# Mutating a nanobody against a THUMP domain

The target is the THUMP domain of a probable tRNA sulfurtransferase from Saccharolobus islandicus.

Target sequence: NKNIEELSKVFGIASFSPVMSIKSYNNNLEDIINKAKEVFAEIVKGKIFSVRAKRIGSHNFTSLDVQRKVGEALYPFSRGVNLENPEVEVFIEIRNDVAYFYYKI

Starting nanobody, numbered sequentially along the chain: QLQLVESGGGLVQPGGSLRLSCEASGFTVSSADMYWYRQAPGKQRELVAFIGNNGNISYADSVKGRFTISRDNAKNTVYLQMNSLRPEDTAIYYCVTSEDRDDDEVHYWGKGTPVTVSS

In silico complex, binder last:
Amino acid sequence: NKNIEELSKVFGIASFSPVMSIKSYNNNLEDIINKAKEVFAEIVKGKIFSVRAKRIGSHNFTSLDVQRKVGEALYPFSRGVNLENPEVEVFIEIRNDVAYFYYKI
Amino acid sequence: QLQLVESGGGLVQPGGSLRLSCEASGFTVSSADMYWYRQAPGKQRELVAFIGNNGNISYADSVKGRFTISRDNAKNTVYLQMNSLRPEDTAIYYCVTSEDRDDDEVHYWGKGTPVTVSS
């Protein structure tokens, strides 16, 4: 993660990670939450973070549901949440039955 | 302009029934994902029921078998029939829809209709 931070400072190069994980999920919010913990627990450890979600398609949950539930699940690993000045921004993009997980420092 | 107006809430005894209505304007309910959320005092809002633009229906576990979501396309209205009401169903109920814009989701909320279940 240090190399990504240094590159971001040099050129204004996009500060997003590569996509960390692409997962089919079982069309339920609980599976997304569990996969987010697997991907992000170490990344948010000891850091202040935020969660943003995007959703495309028809789902029995909204992107706000994803943001809230993933934030709750990651909070115990972290030092807290700050939407304006996070040390780590967690991103989850849901397109139909596939979820993309990535982050920005 | 997109509007959602909920009605049908009130005071009811445990075991009673209420039917909530959500009249939509500015869009067609049959072409949208429609949600009912509720928020009890001092708690976070929770999803209660869903009817998708493809007709798929789902419910929160806490209301399965007691609540039924439906829609009347001629009236552009979504309903939530609530049977066997319990005190824990006491909340403000919101009709919600979302719209995809530029690879993002925009949420629209009604003002809410209060439901109180009390003996």

Every structure here, and every gain or loss in binding, is computed rather than measured.

## 1. D103V

D103V yields a binder predicted to grip the target less firmly than its parent, the starting design. In the binder's CDR3 loop, D103 only grazes target K54, and the variant has no reliable pose. Valine may give up a loose attraction to that positively charged lysine.

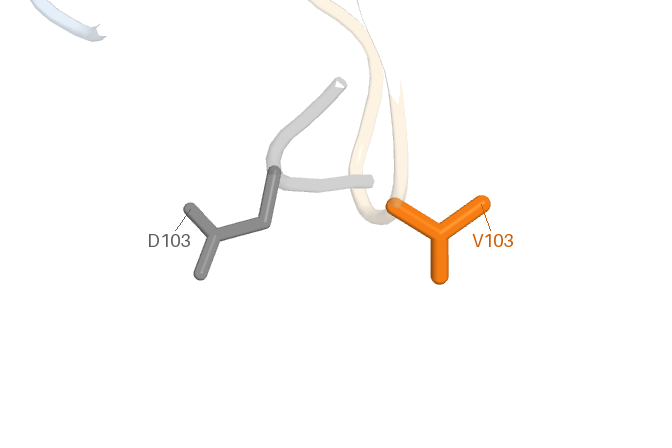
D103V, with the parent overlaid on the new pose and no target residue near enough to draw; close-ups show old side chains in gray, new ones in orange and target residues in blue. Each close-up shows one of several predicted models, with close polar atoms joined by dashes; some don't hold up in repeat predictions, and the text doesn't count them.

## 2. S58I

Introduced into the binder, S58I lowers the predicted affinity. The binder's S58, in CDR2, hydrogen-bonds to target N60. Isoleucine has no hydroxyl to make that bond, which plausibly explains the loss, although its placement is uncertain.

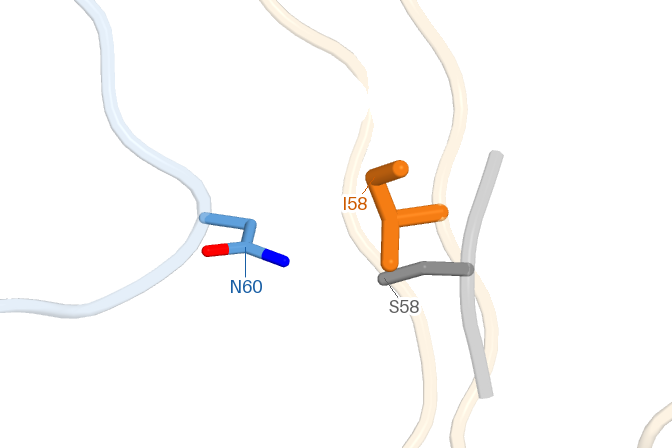
Binder mutation S58I beside target N60.

## 3. F50T+E105T

With F50T+E105T, predicted binding suffers greatly. The parent's F50, in CDR2, rests against target H59 and N60, while its E105, in CDR3, forms a salt bridge with target R55 and hydrogen-bonds to S63. No dependable pose emerges. Threonine supplies neither a ring nor a charge, so either mutation could be responsible.

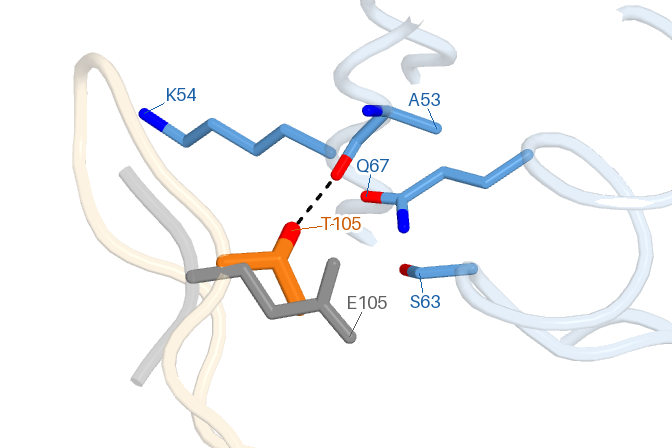
E105T near target A53, K54, S63 and Q67, with the parent overlaid on the new pose.

## 4. S58D+E105D

For S58D+E105D, we'd expect weaker binding than the parent's. One mutation puts a charge on the binder where serine bonded to target N60, and the other shortens the acid that reaches target R55. Without a trustworthy structure, their effects cannot be separated.

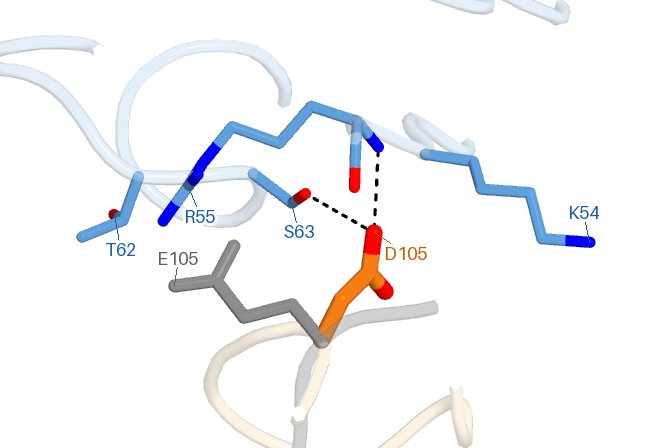
E105D with target K54, R55, T62 and S63.

## 5. D33R+E105D

D33R+E105D makes predicted binding much weaker. The binder's D33, in CDR1, forms a salt bridge with target R55 and a hydrogen bond with target S58. Arginine could repel R55 and crowd that loop, but the new contacts are uncertain and E105D may contribute.

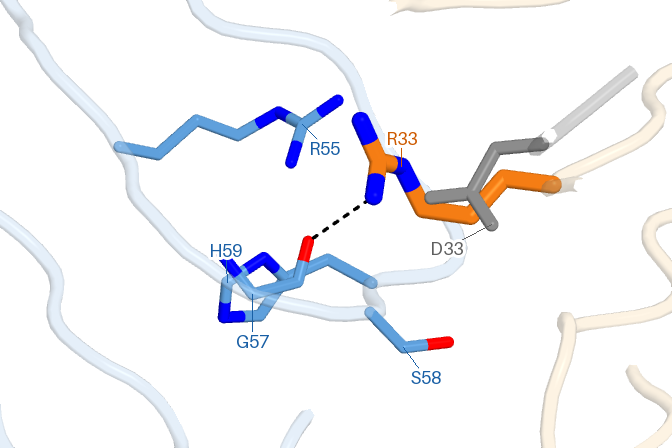
D33R with target R55, G57, S58 and H59.

## 6. D103Q

D103Q yields a binder that, by prediction, probably grips less firmly than the parent. Glutamine is polar but neutral, and cannot be placed reliably. Alongside D103V, this tentatively suggests that a negative charge near target K54 is useful despite little direct contact.

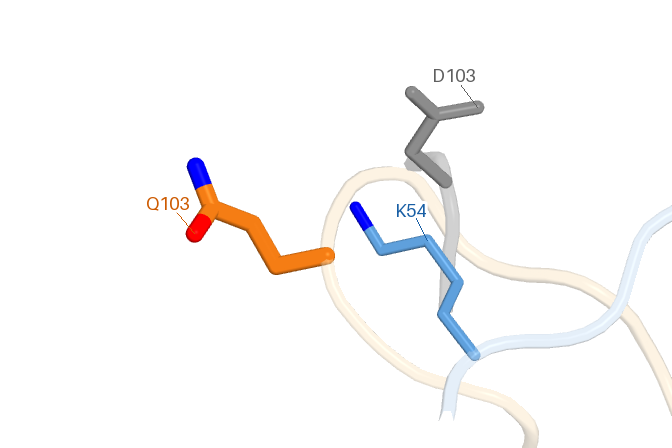
D103Q near target K54, with the parent overlaid on the new pose.

## 7. N54H+H107W

Introduced together, N54H+H107W compromise the computed affinity. The binder's N54, in CDR2, just brushes target S58, and its H107, in CDR3, lies against target T62 and L64. Both replacements are larger, so crowding is possible, but there is no firm pose to show it.

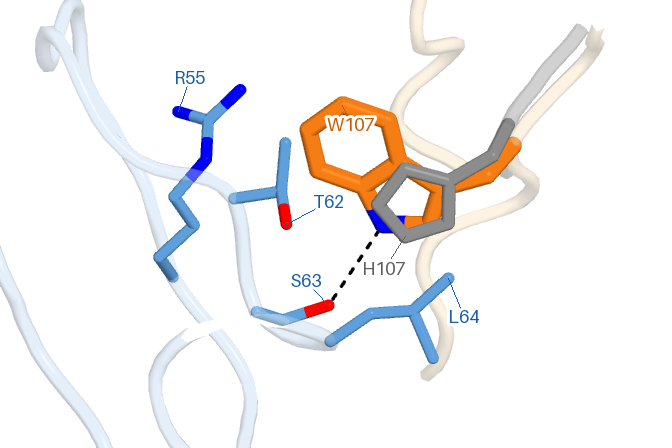
H107W with target R55, T62, S63 and L64.

## 8. D33N+D103E

With D33N+D103E, modelled binding suffers. Asparagine keeps the shape of binder D33 but lacks the charge that pairs with target R55, while glutamate lengthens the acid near target K54. The lost charge is a reasonable suspect, though neither mutation is isolated and the pose is unresolved.

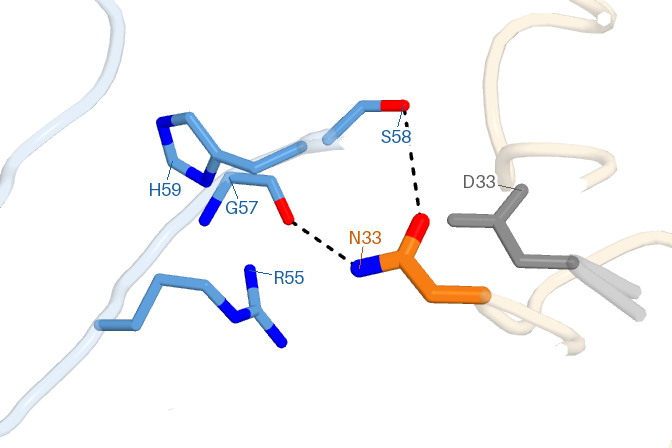
D33N with target R55, G57, S58 and H59.

## 9. N54E+E105D

We'd expect N54E+E105D to bind more weakly than the parent, still the starting design. The binder gains an acid near target S58 and shortens the one facing target R55 and S63. The new geometry is too uncertain to explain the result.

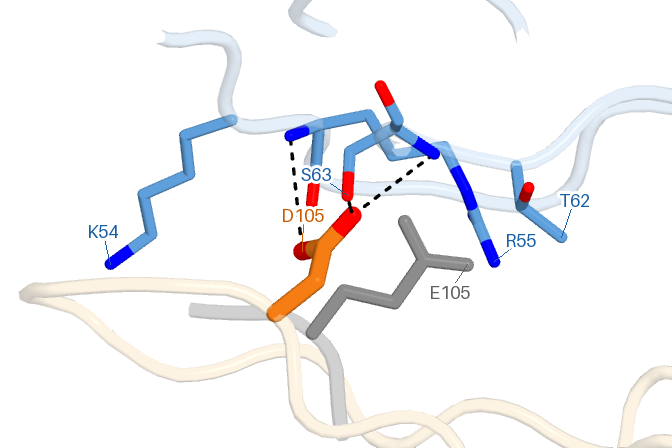
E105D beside target K54, R55, T62 and S63.

## 10. D100Q

D100Q makes predicted binding stronger. The binder's D100, in CDR3, scarcely reaches target R55, I56 and G57, whereas glutamine packs against R55 and I56 and hydrogen-bonds to the G57 backbone. Its extra length and its amide, which can donate a hydrogen bond, appear to suit this stretch of the target. This variant becomes the parent.

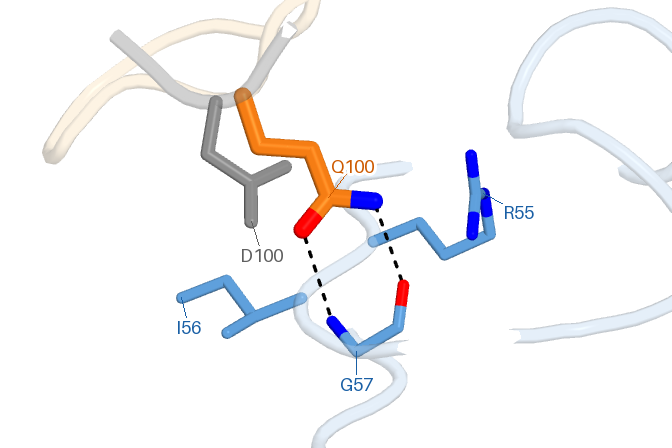
D100Q with target R55, I56 and G57.

## 11. Y35Q

Y35Q yields a binder predicted to grip far less firmly than the parent. The binder's Y35, in CDR1, lies against target N60, F61 and T62 and hydrogen-bonds to the backbone of H59 and F61. The variant has no convincing pose. Glutamine can form hydrogen bonds, but presumably cannot replace a broad ring that also holds its hydroxyl in position.

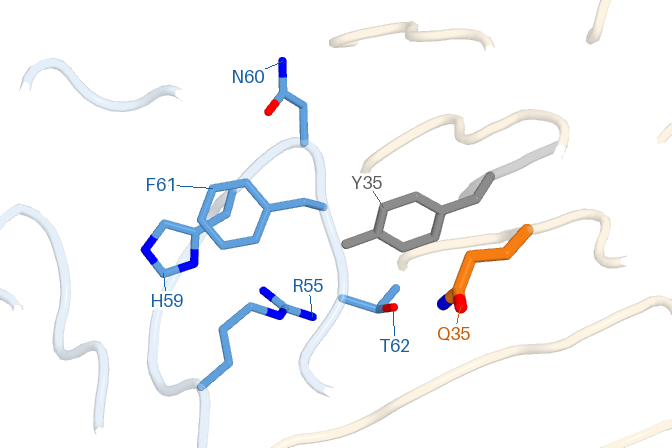
Y35Q with target R55, H59, N60, F61 and T62.

## 12. E105Q

Introduced into the parent, E105Q reduces the predicted affinity. Glutamine still packs against target R55 and finds the G57 backbone, but gives up the R55 salt bridge and the hydrogen bonds to S63. Elsewhere, binder Y35 and Q100 lose bonds to the target backbone. Gains, including a salt bridge from binder D103 to target K54, apparently do not compensate.

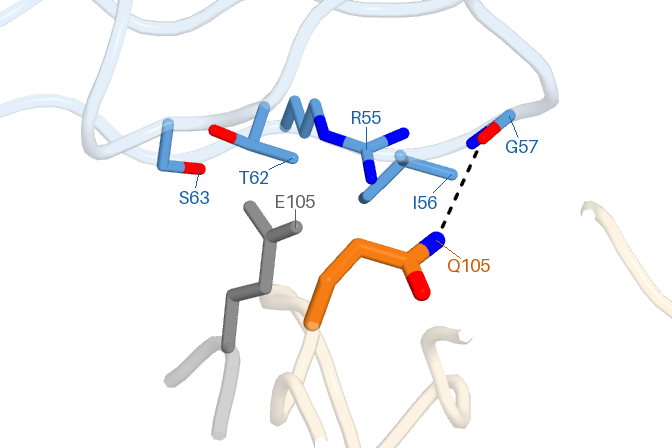
E105Q with target R55, I56, G57, T62 and S63.

## 13. D33Q

With D33Q, predicted binding suffers severely. In this parent, binder D33 packs against and hydrogen-bonds to target S58, and also bonds to the H59 backbone. The variant's contacts are unresolved, but this single mutation suggests that the site needs aspartate's charge, its short reach, or both.

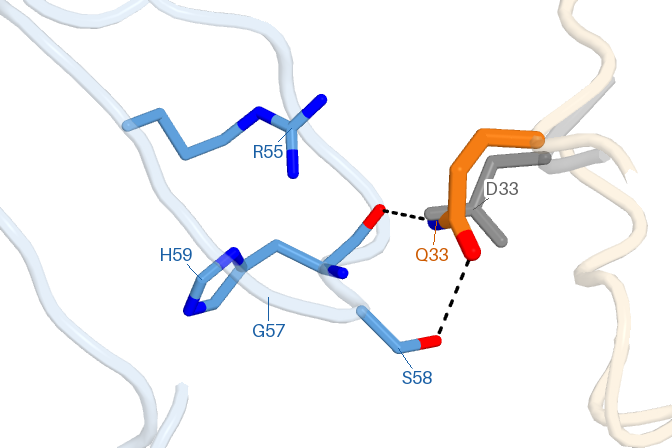
D33Q with target R55, G57, S58 and H59.

## 14. D33Q+S98D

For D33Q+S98D, we'd expect much weaker binding than the parent's. The binder's S98, in CDR3, hydrogen-bonds to target R55, and neither new side chain can be placed with confidence. Because D33Q alone causes a large predicted loss, the pair says little about S98D.

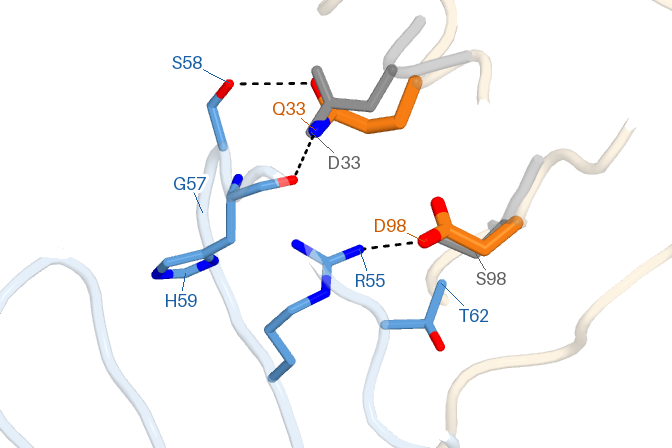
D33Q+S98D with target R55, G57, S58, H59 and T62.

## 15. F50Y+D103I

F50Y+D103I makes computed binding weaker. Binder Y50 keeps the packing against target H59 and N60 and adds a hydrogen bond to target S58, while I103, like the aspartate before it, only skims target K54. Other contacts appear, including a salt bridge from binder D104 to target R52, so the contacts do not explain the decline.

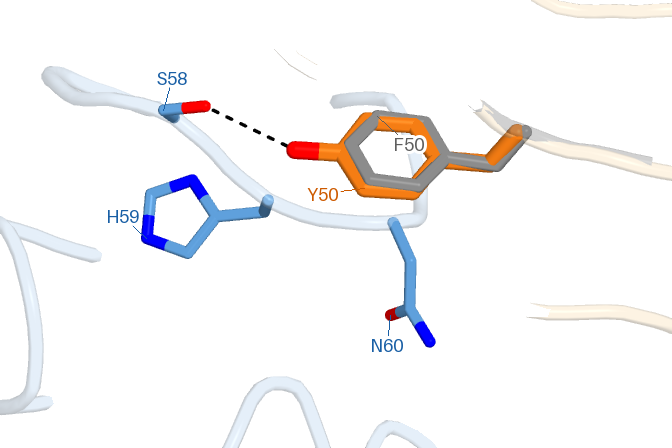
F50Y with target S58, H59 and N60.

## 16. F50T+E105D

F50T+E105D yields a binder expected to hold less firmly than the parent. The pose changes, and binder T50 meets target R95 instead of H59 and N60. Binder D105 bonds to target S63 and the R55 backbone, without the former salt bridge. Losing the ring may let the binder shift, though both mutations could contribute.

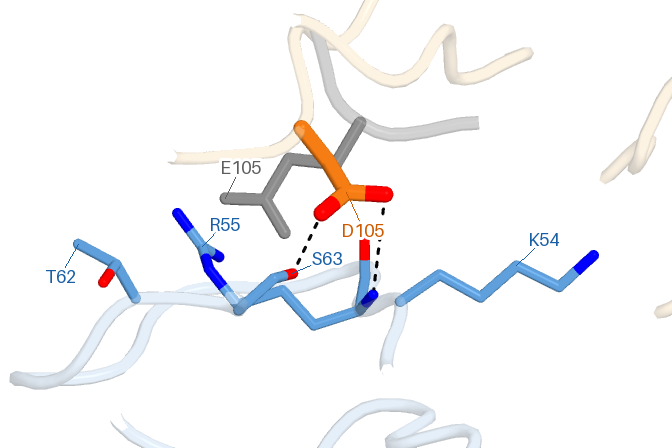
E105D near target K54, R55, T62 and S63.

## 17. E105D

Introduced alone, E105D slightly improves the predicted affinity. The shorter acid moves its salt bridge from target R55 to K54, bonds to the R55 backbone and keeps a hydrogen bond to S63. The backbone of binder R101 also gains a bond to target K54.

Unlike glutamine, aspartate retains the charge, which seems to suit this basic strand. The earlier losses with E105D may therefore reflect its companion mutations or a different parent. It joins D100Q in the parent.

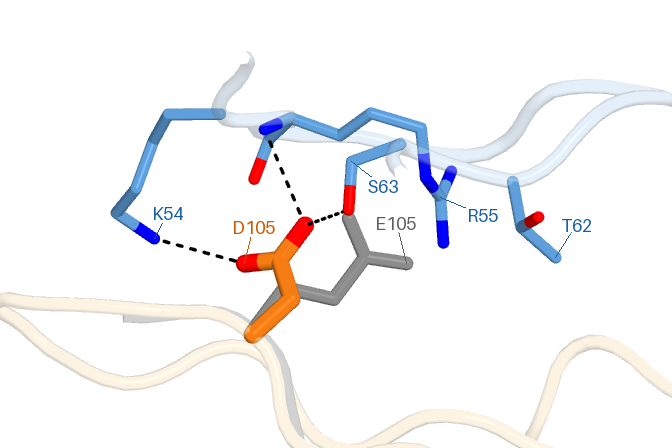
E105D alongside target K54, R55, T62 and S63.

## 18. S98D+H107S

With S98D+H107S, predicted binding improves. Where serine only hydrogen-bonded to target R55, binder D98 forms a salt bridge with it, packs against R55 and T62, and bonds to the S63 backbone. Binder S107 keeps contact with target L64 but leaves T62. Target R68 loses its bond to binder Q44 and sits near the like-charged binder R45.

Giving target R55 a close acidic partner again may drive the gain, but neither mutation is tested alone. Both are carried forward.

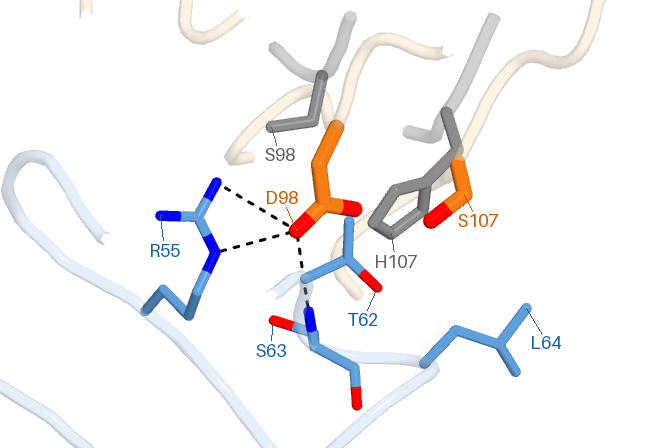
S98D+H107S with target R55, T62, S63 and L64.

## 19. F50Y

F50Y makes predicted binding weaker. The ring still rests against target H59 and N60, and the new hydroxyl bonds to target S58 and the H59 backbone. However, binder D33 loses its own bond to that backbone. The hydroxyl may compete with D33, or cost more to strip of water than its bonds repay.

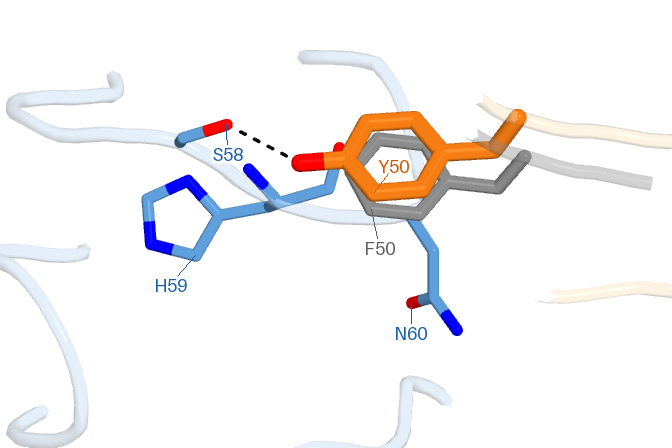
F50Y beside target S58, H59 and N60.

## What this target wants from a binder

The best design carries S98D+D100Q+E105D+H107S and is predicted to bind far better than the start, with moderate confidence in its modelled interface.

Final sequence: QLQLVESGGGLVQPGGSLRLSCEASGFTVSSADMYWYRQAPGKQRELVAFIGNNGNISYADSVKGRFTISRDNAKNTVYLQMNSLRPEDTAIYYCVTDEQRDDDDVSYWGKGTPVTVSS

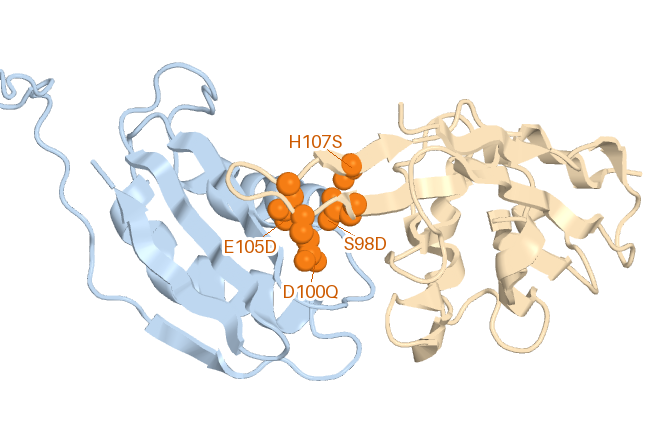
The final complex, with the target in pale blue, the binder in pale orange and the mutated side chains as orange spheres.

The predictions favor an acidic CDR3 along the target's basic strand: binder D98 pairs with target R55, D105 with K54, and D104 with R52. Binder position 100 does better with glutamine, which reaches target I56 and the G57 backbone. A small serine at binder position 107 is compatible with target L64, though its separate effect is unknown.

Against the target loop from S58 to T62, the predictions favor the binder's original residues: a short acid at 33, tyrosine at 35, phenylalanine at 50, and serine at 58 to bond with target N60.

They argue against replacing binder D33, removing either aromatic ring, or neutralizing positions 103 and 105. They also disfavor a hydroxyl on the ring at binder position 50, where added hydrogen bonds come with weaker predicted binding.